How does a small protein grip a surface that mixes strand backbone, hydrophobic side chains and many charges, most of them negative? Polar groups give up water when buried and need suitable partners in return. This is the problem posed by a site on bacterial pimeloyl-ACP methyl ester carboxylesterase. All structures and binding outcomes here are computed, with nothing measured in the laboratory.

Target sequence: MPLAQHPAGPVHYGRAGEGPGLVLVHGTGGDAATNWGHLVPGLSDVRTVITPDYAGSGATADPGGELTLDLLAGQVAAAFEGPSDLVGFSLGAVVAAAVAAERPELVRRLVLIAGWTHLADDRLALGLRTWARLARTDPESFAAYGPLVGFSPEFVRKAGVAALMGEPPRGTLRQIELDLRVDVRDLLPKITAPTLVIGNTRDHLVPVEHARALHAAIPGSEYAELDSGHVVLHERPAEITALIREFVTREPLGES

Starting minibinder: STEYEVTKQTPFKDKDGKDKVKVVVERQDGNILRIRTLILPLKGKKYKITINDDTDSYKVEVLD

Folding the sequences together gives this model.
């Protein structure tokens, strides 16, 4: 089981496939396996797929203290085995944007899925603050809230509530607290990697306007929308895999 | 390769003074709305844009 070294402790990551690197960064309440495990087979035939668990997720310990964007970005950067394509989902998109802005030498192409720039409006704030309050005060409602706002109503009906329910991972509250504090507005104009931003039109956790704002803030970026709730990785796995694969493999032979 | 619908055109001059047009194109591909922006020489008023999303290549036909 691969480990990357970081001052805050070892960072666990999954590794599959051969060829150029592709780093996939999970979101709040996720990990390498739950967010990316089912998508890896569609990507590992063309890339060495690297899936880090950042602080408090999967096999990576929570080091204590306040979680920061710099901590998570540093942990993700530590898992790079060389210059790689980088994909982030939700909080992982915010982390990926920070890595791309601050460590441009590591990032070939960037994909940002269901991200935001900062706590820009009251609807985003209400959703995240409510989630955090439930995590502190009502474990049963906390376990239900993520699926409730994370999946479209159509997907919940199709998958069934029981299939989507589960105890939230131990690091989820501290990650929600970070979601409320991140602000990458000063970093986004510094991103020079070719970038694709993806928004989800039925996202009730991070409304799609936030993905549109990310796109508007990153010079030269491309944009796509999917008809999906927030957790597009599960609602639209074929489409999201196709978008990632197409974007990162576009570089023709002989270009650098 | 698939035709994209032109949804916006914005003529401008580039840094060298050349006449250009920024063309925003869209394609609904099942559940995916794909949006691309192209910078083209300004050669007419109407453009047909075909893009191969696998190779990042495109074809431009000036219609007027």

Every mutation is in the 64-residue binder, and residues numbered above 200 belong to the target. Each step is compared with the parent sequence, the best design so far.

## Step 1: L33H, I35S, R36F

Problem: What do L33H, I35S and R36F do together in the binder's third strand?

Solution: The variant underperforms in silico and is dropped. In the parent sequence, L33 and I35 form backbone hydrogen bonds with target E225 and Y223, I35 rests against Y223, and R36 forms a salt bridge with E222. The variant cannot be placed reliably on the target, and no single mutation can be blamed.

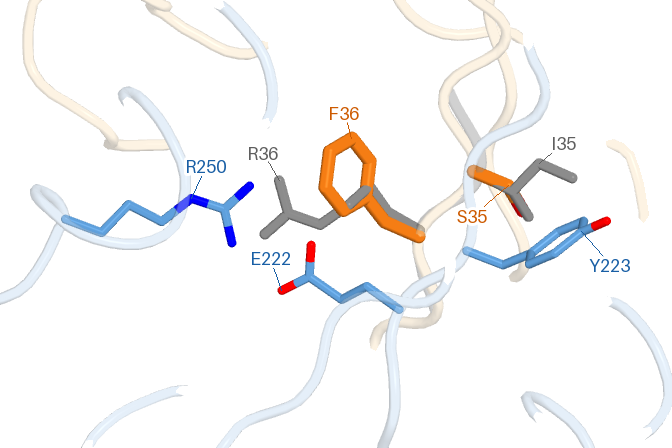
R36F and I35S overlaid on the parent pose near E222, Y223 and R250, with old side chains gray, new ones orange and target residues blue. Here and below, any dashes link polar atoms that lie close in one sampled model; the description keeps to bonds found in a majority of the models.

## Step 2: R34V

Problem: How does R34V, which puts a strand-favoring residue in the third strand, fare?

Solution: It underperforms in silico, so R34 stays. The arginine forms a salt bridge with target E246, which valine cannot do. Losing that pair may explain why the modelled binding mode becomes uncertain.

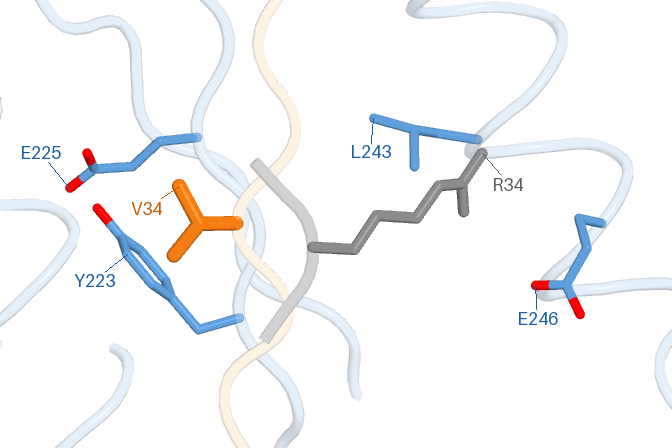
R34V with target Y223, E225, L243 and E246.

## Step 3: N31D, I35V, D53E

Problem: What happens when the loop mutations N31D and D53E accompany I35V?

Solution: In silico, the trio underperforms and is set aside. N31 hydrogen-bonds to target E239 and the D227 backbone, I35 lies against Y223, and D53 only grazes E246 and R250. No dependable complex emerges for the variant. Aspartate at 31 might repel E239, but this step does not separate the three effects.

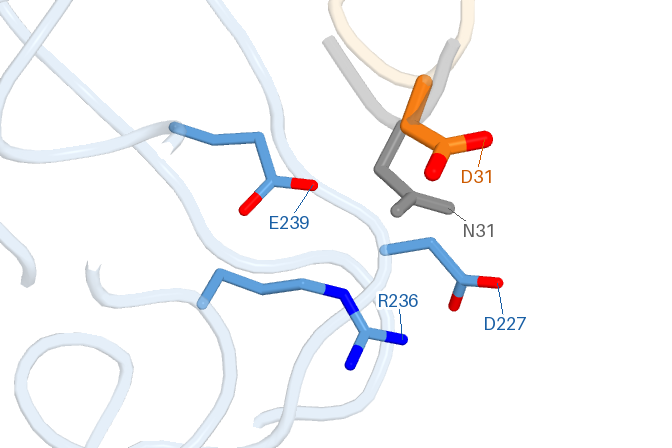
N31D with target D227, R236 and E239.

## Step 4: R36E

Problem: What follows from reversing a strand charge with R36E?

Solution: The reversal underperforms in silico and is not kept. R36 pairs with target E222 but also sits near the positive R250. Glutamate could suit R250, yet the variant's placement is uncertain, suggesting that complementing E222 matters more.

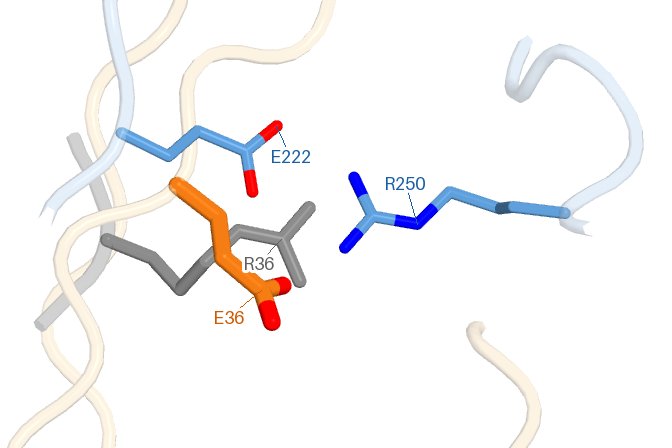
R36E with target E222 and R250.

## Step 5: I35V

Problem: Does I35V alone, trimming one carbon, make a difference?

Solution: It outperforms the parent sequence in silico and is carried forward. Like isoleucine, valine lies against target Y223 and keeps the backbone hydrogen bond to it, so the contacts do not explain the gain. The loss in step 3 now points toward N31D, D53E or both.

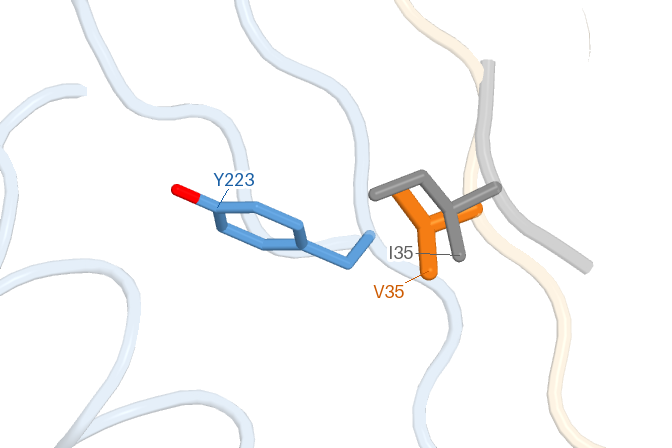
I35V with target Y223.

## Step 6: R36N

Problem: How does a neutral, polar side chain fare in R36N?

Solution: This variant underperforms by a wide margin in silico, and R36 remains. The model finds no convincing arrangement for the complex. Asparagine cannot form the salt bridge with target E222 and is probably too short to pack against it as arginine does.

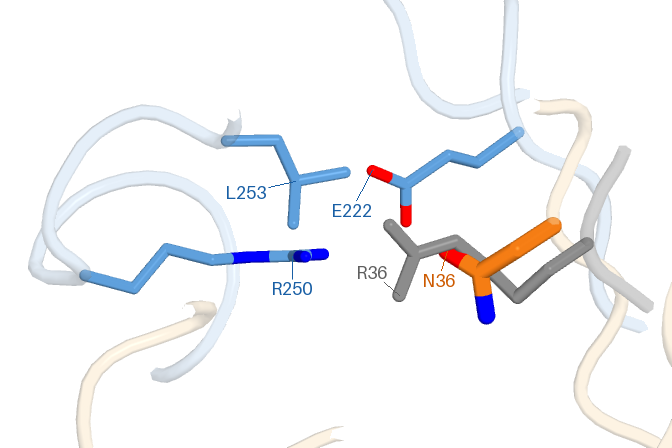
R36N with target E222, R250 and L253.

## Step 7: D54V

Problem: What is the effect of removing a loop charge with D54V?

Solution: The variant roughly ties in silico, leaving the parent sequence unchanged. D54 sits near the like charge of target E246 and makes a backbone hydrogen bond with E251. Valine has neither interaction and only brushes R250 and E251. Relief from repulsion may be offset by other costs.

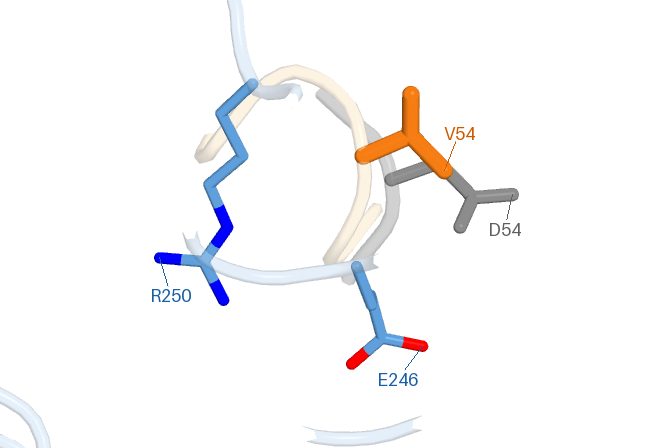
D54V with target E246 and R250.

## Step 8: R36T, D56V, S57Y

Problem: What happens when R36T joins D56V and S57Y in the fifth strand?

Solution: The combination underperforms heavily in silico and is discarded. In the parent sequence, R36 pairs with target E222, D56 pairs with R250 and packs against it and L253, and S57 skims L253. The new side chains can form neither salt bridge, and the complex is uncertain. Given step 6, losing R36 could be enough.

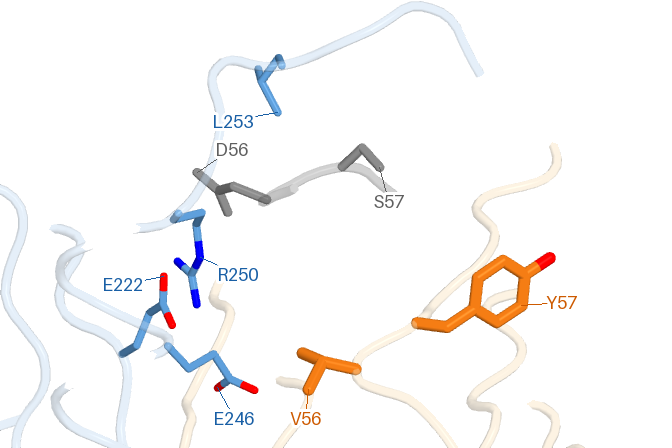
D56V and S57Y overlaid on the parent pose, with target E222, E246, R250 and L253.

## Step 9: V35N

Problem: How does the third strand respond to the polar mutation V35N?

Solution: Asparagine underperforms valine in silico, so V35 stays. Both the backbone hydrogen bond and the packing with target Y223 persist, leaving no lost contact to blame. Asparagine may be a poorer partner for an aromatic ring, and it generally favors strands less.

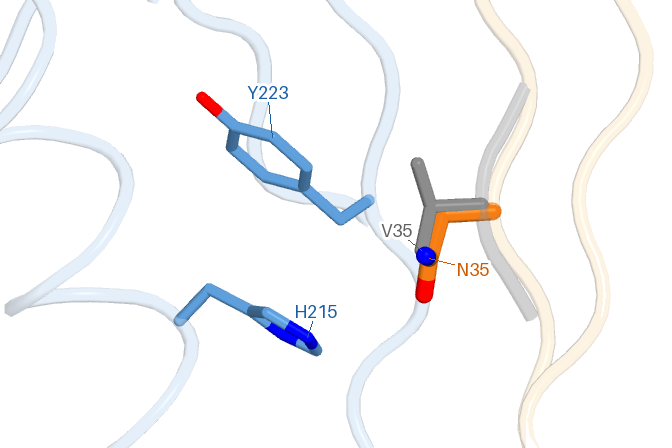
V35N with target H215 and Y223.

## Step 10: D54A

Problem: What does D54A, leaving only a methyl group at this loop position, do?

Solution: In silico it outperforms, giving a new parent sequence with V35 and A54. Alanine removes the negative charge near target E246, loses the E251 backbone hydrogen bond, and lightly touches R250 and E251. Valine does the same yet only ties, so charge relief cannot be the whole explanation. The loop may accommodate a small, unbranched residue more easily.

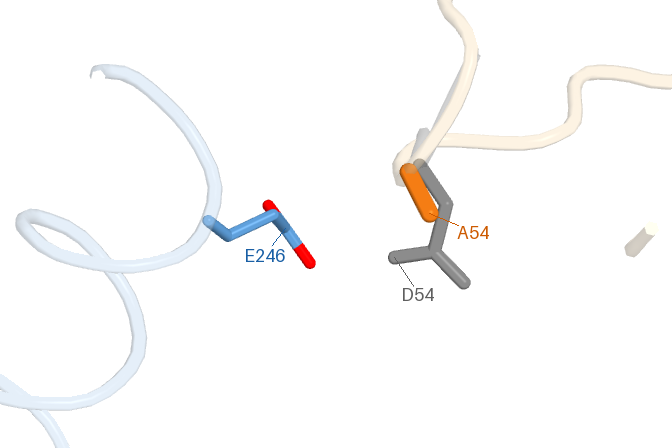
D54A with target E246.

## Step 11: N31Q, A54L, S57L

Problem: What comes of enlarging three side chains through N31Q, A54L and S57L?

Solution: The result underperforms sharply in silico and is dropped. Q31 keeps the backbone bond to target D227 and packs against R236 and E239, but its other hydrogen bond moves from E239 to R236. L54 shifts from light contact with R250 and E251 to packing against E246, while L57 presses on S256, which serine only grazes. More packing need not improve predicted binding. Leucine may shield E246 from water, though no mutation is isolated here.

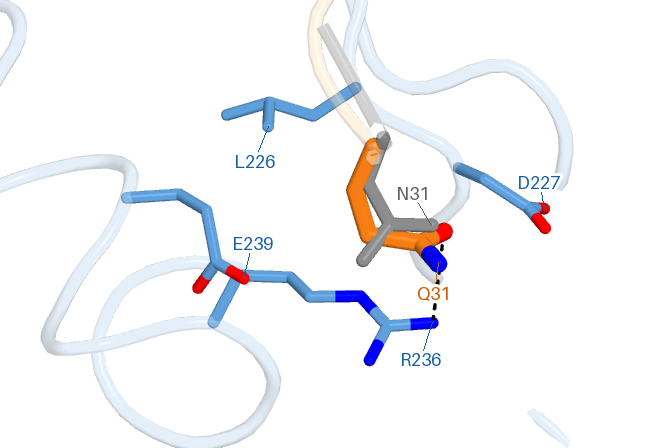
N31Q with target L226, D227, R236 and E239.

## Step 12: L33N, R36K, D53K

Problem: How do the strand mutations L33N and R36K fare with D53K in the loop?

Solution: Together they greatly underperform in silico, and none is kept. In the parent sequence, L33 bonds to the target E225 backbone, R36 pairs with E222, and D53, near E246, makes a backbone hydrogen bond to R250. The variant has no trustworthy placement. Lysine may lack arginine's reach and hydrogen-bonding geometry, but either other mutation could be responsible.

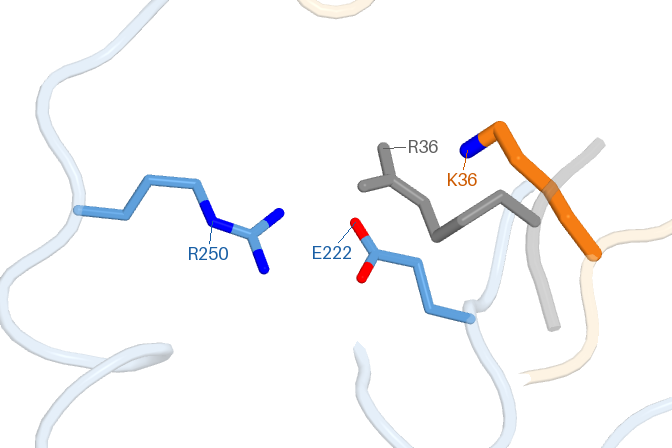
R36K with target E222 and R250.

## Step 13: R36L

Problem: What does the hydrophobic mutation R36L do on its own?

Solution: Leucine strongly underperforms arginine in silico and is rejected. It removes the positive charge near target R250 but also the salt bridge to E222, and the binding mode becomes unclear. As with glutamate and asparagine, losing that bridge is the likely cost.

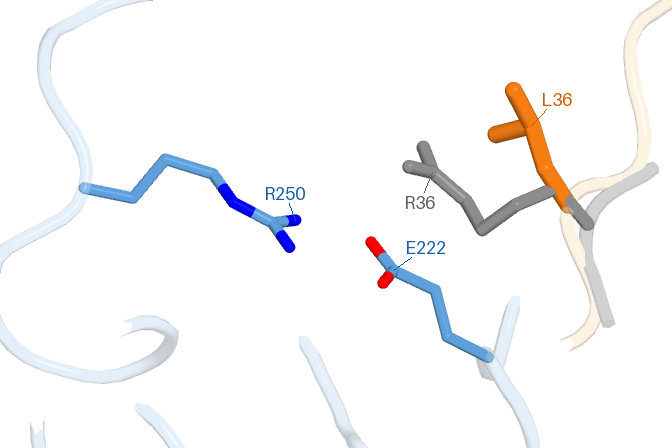
R36L overlaid on the parent pose, with target E222 and R250.

## Step 14: I32N, R36I, D56I

Problem: What if I32N, R36I and D56I redistribute hydrophobic side chains across the strands?

Solution: In silico the variant underperforms by far, so the parent sequence stands. I32 nestles against target L226, E239 and L243, while R36 and D56 pair with E222 and R250. The variant cannot be positioned with confidence. Asparagine probably suits the two leucines poorly, but its effect is entangled with the loss of both charges.

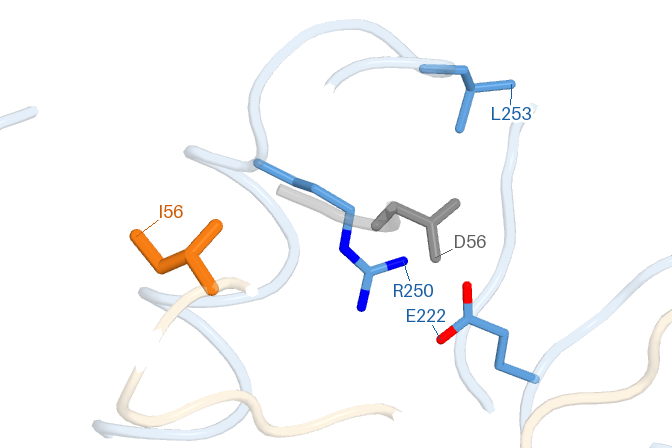
D56I with target E222, R250 and L253.

## Step 15: L33K, K46D, D56G

Problem: What do L33K, K46D and D56G do across the third, fourth and fifth strands?

Solution: This set outperforms in silico, and all three mutations are kept. K33 retains leucine's backbone bond to target E225 and adds packing and a salt bridge with it, despite the nearby positive R212. Position 46 has no steady target contact before or after. G56 gives up the R250 salt bridge and the packing against R250 and L253, now only brushing R250, but removes a negative charge near E222. The new E225 pair is a plausible contributor, although the credit belongs to the set.

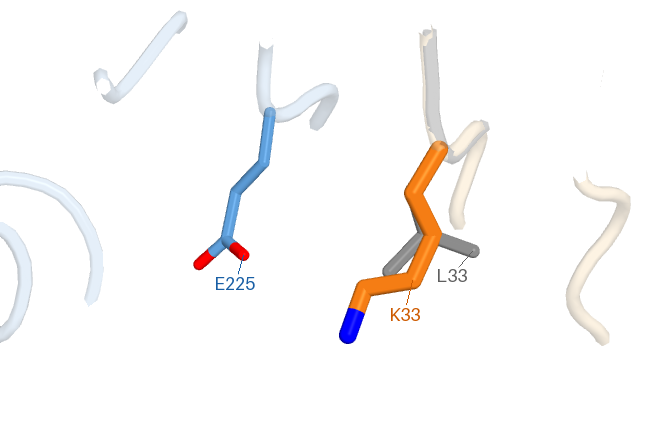
L33K with target E225.

## What the target asks of a binder

The best design carries L33K, I35V, K46D, D54A and D56G. It far outperforms the start in silico, and its interface is predicted with confidence.

Final sequence: STEYEVTKQTPFKDKDGKDKVKVVVERQDGNIKRVRTLILPLKGKDYKITINDATGSYKVEVLD

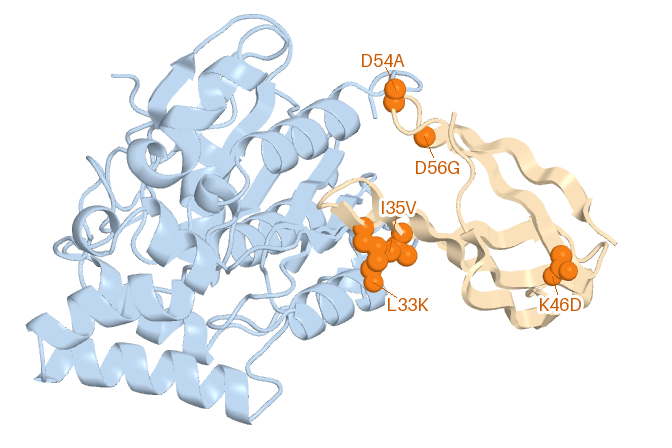
The final complex, with the target pale blue, the binder pale orange and side chains that differ from the start as orange spheres.

The predictions favor an interface carried by binder positions 31 to 36, with backbone hydrogen bonds from 31, 33 and 35 to target D227, E225 and Y223. Asparagine at 31 hydrogen-bonds to E239, a hydrophobic residue at 32 meets L226 and L243, and valine is the best residue tried against Y223. Positive side chains at 33, 34 and 36 answer E225, E246 and E222. Single mutations support R34, V35 and R36, whereas the choices at 31, 32 and 33 rest on modelled contacts and combined mutations.

Beside this strand, the predictions prefer a small, neutral residue at 54. They disfavor replacing either arginine, placing a polar residue at 35, and enlarging positions 31, 54 and 57 together.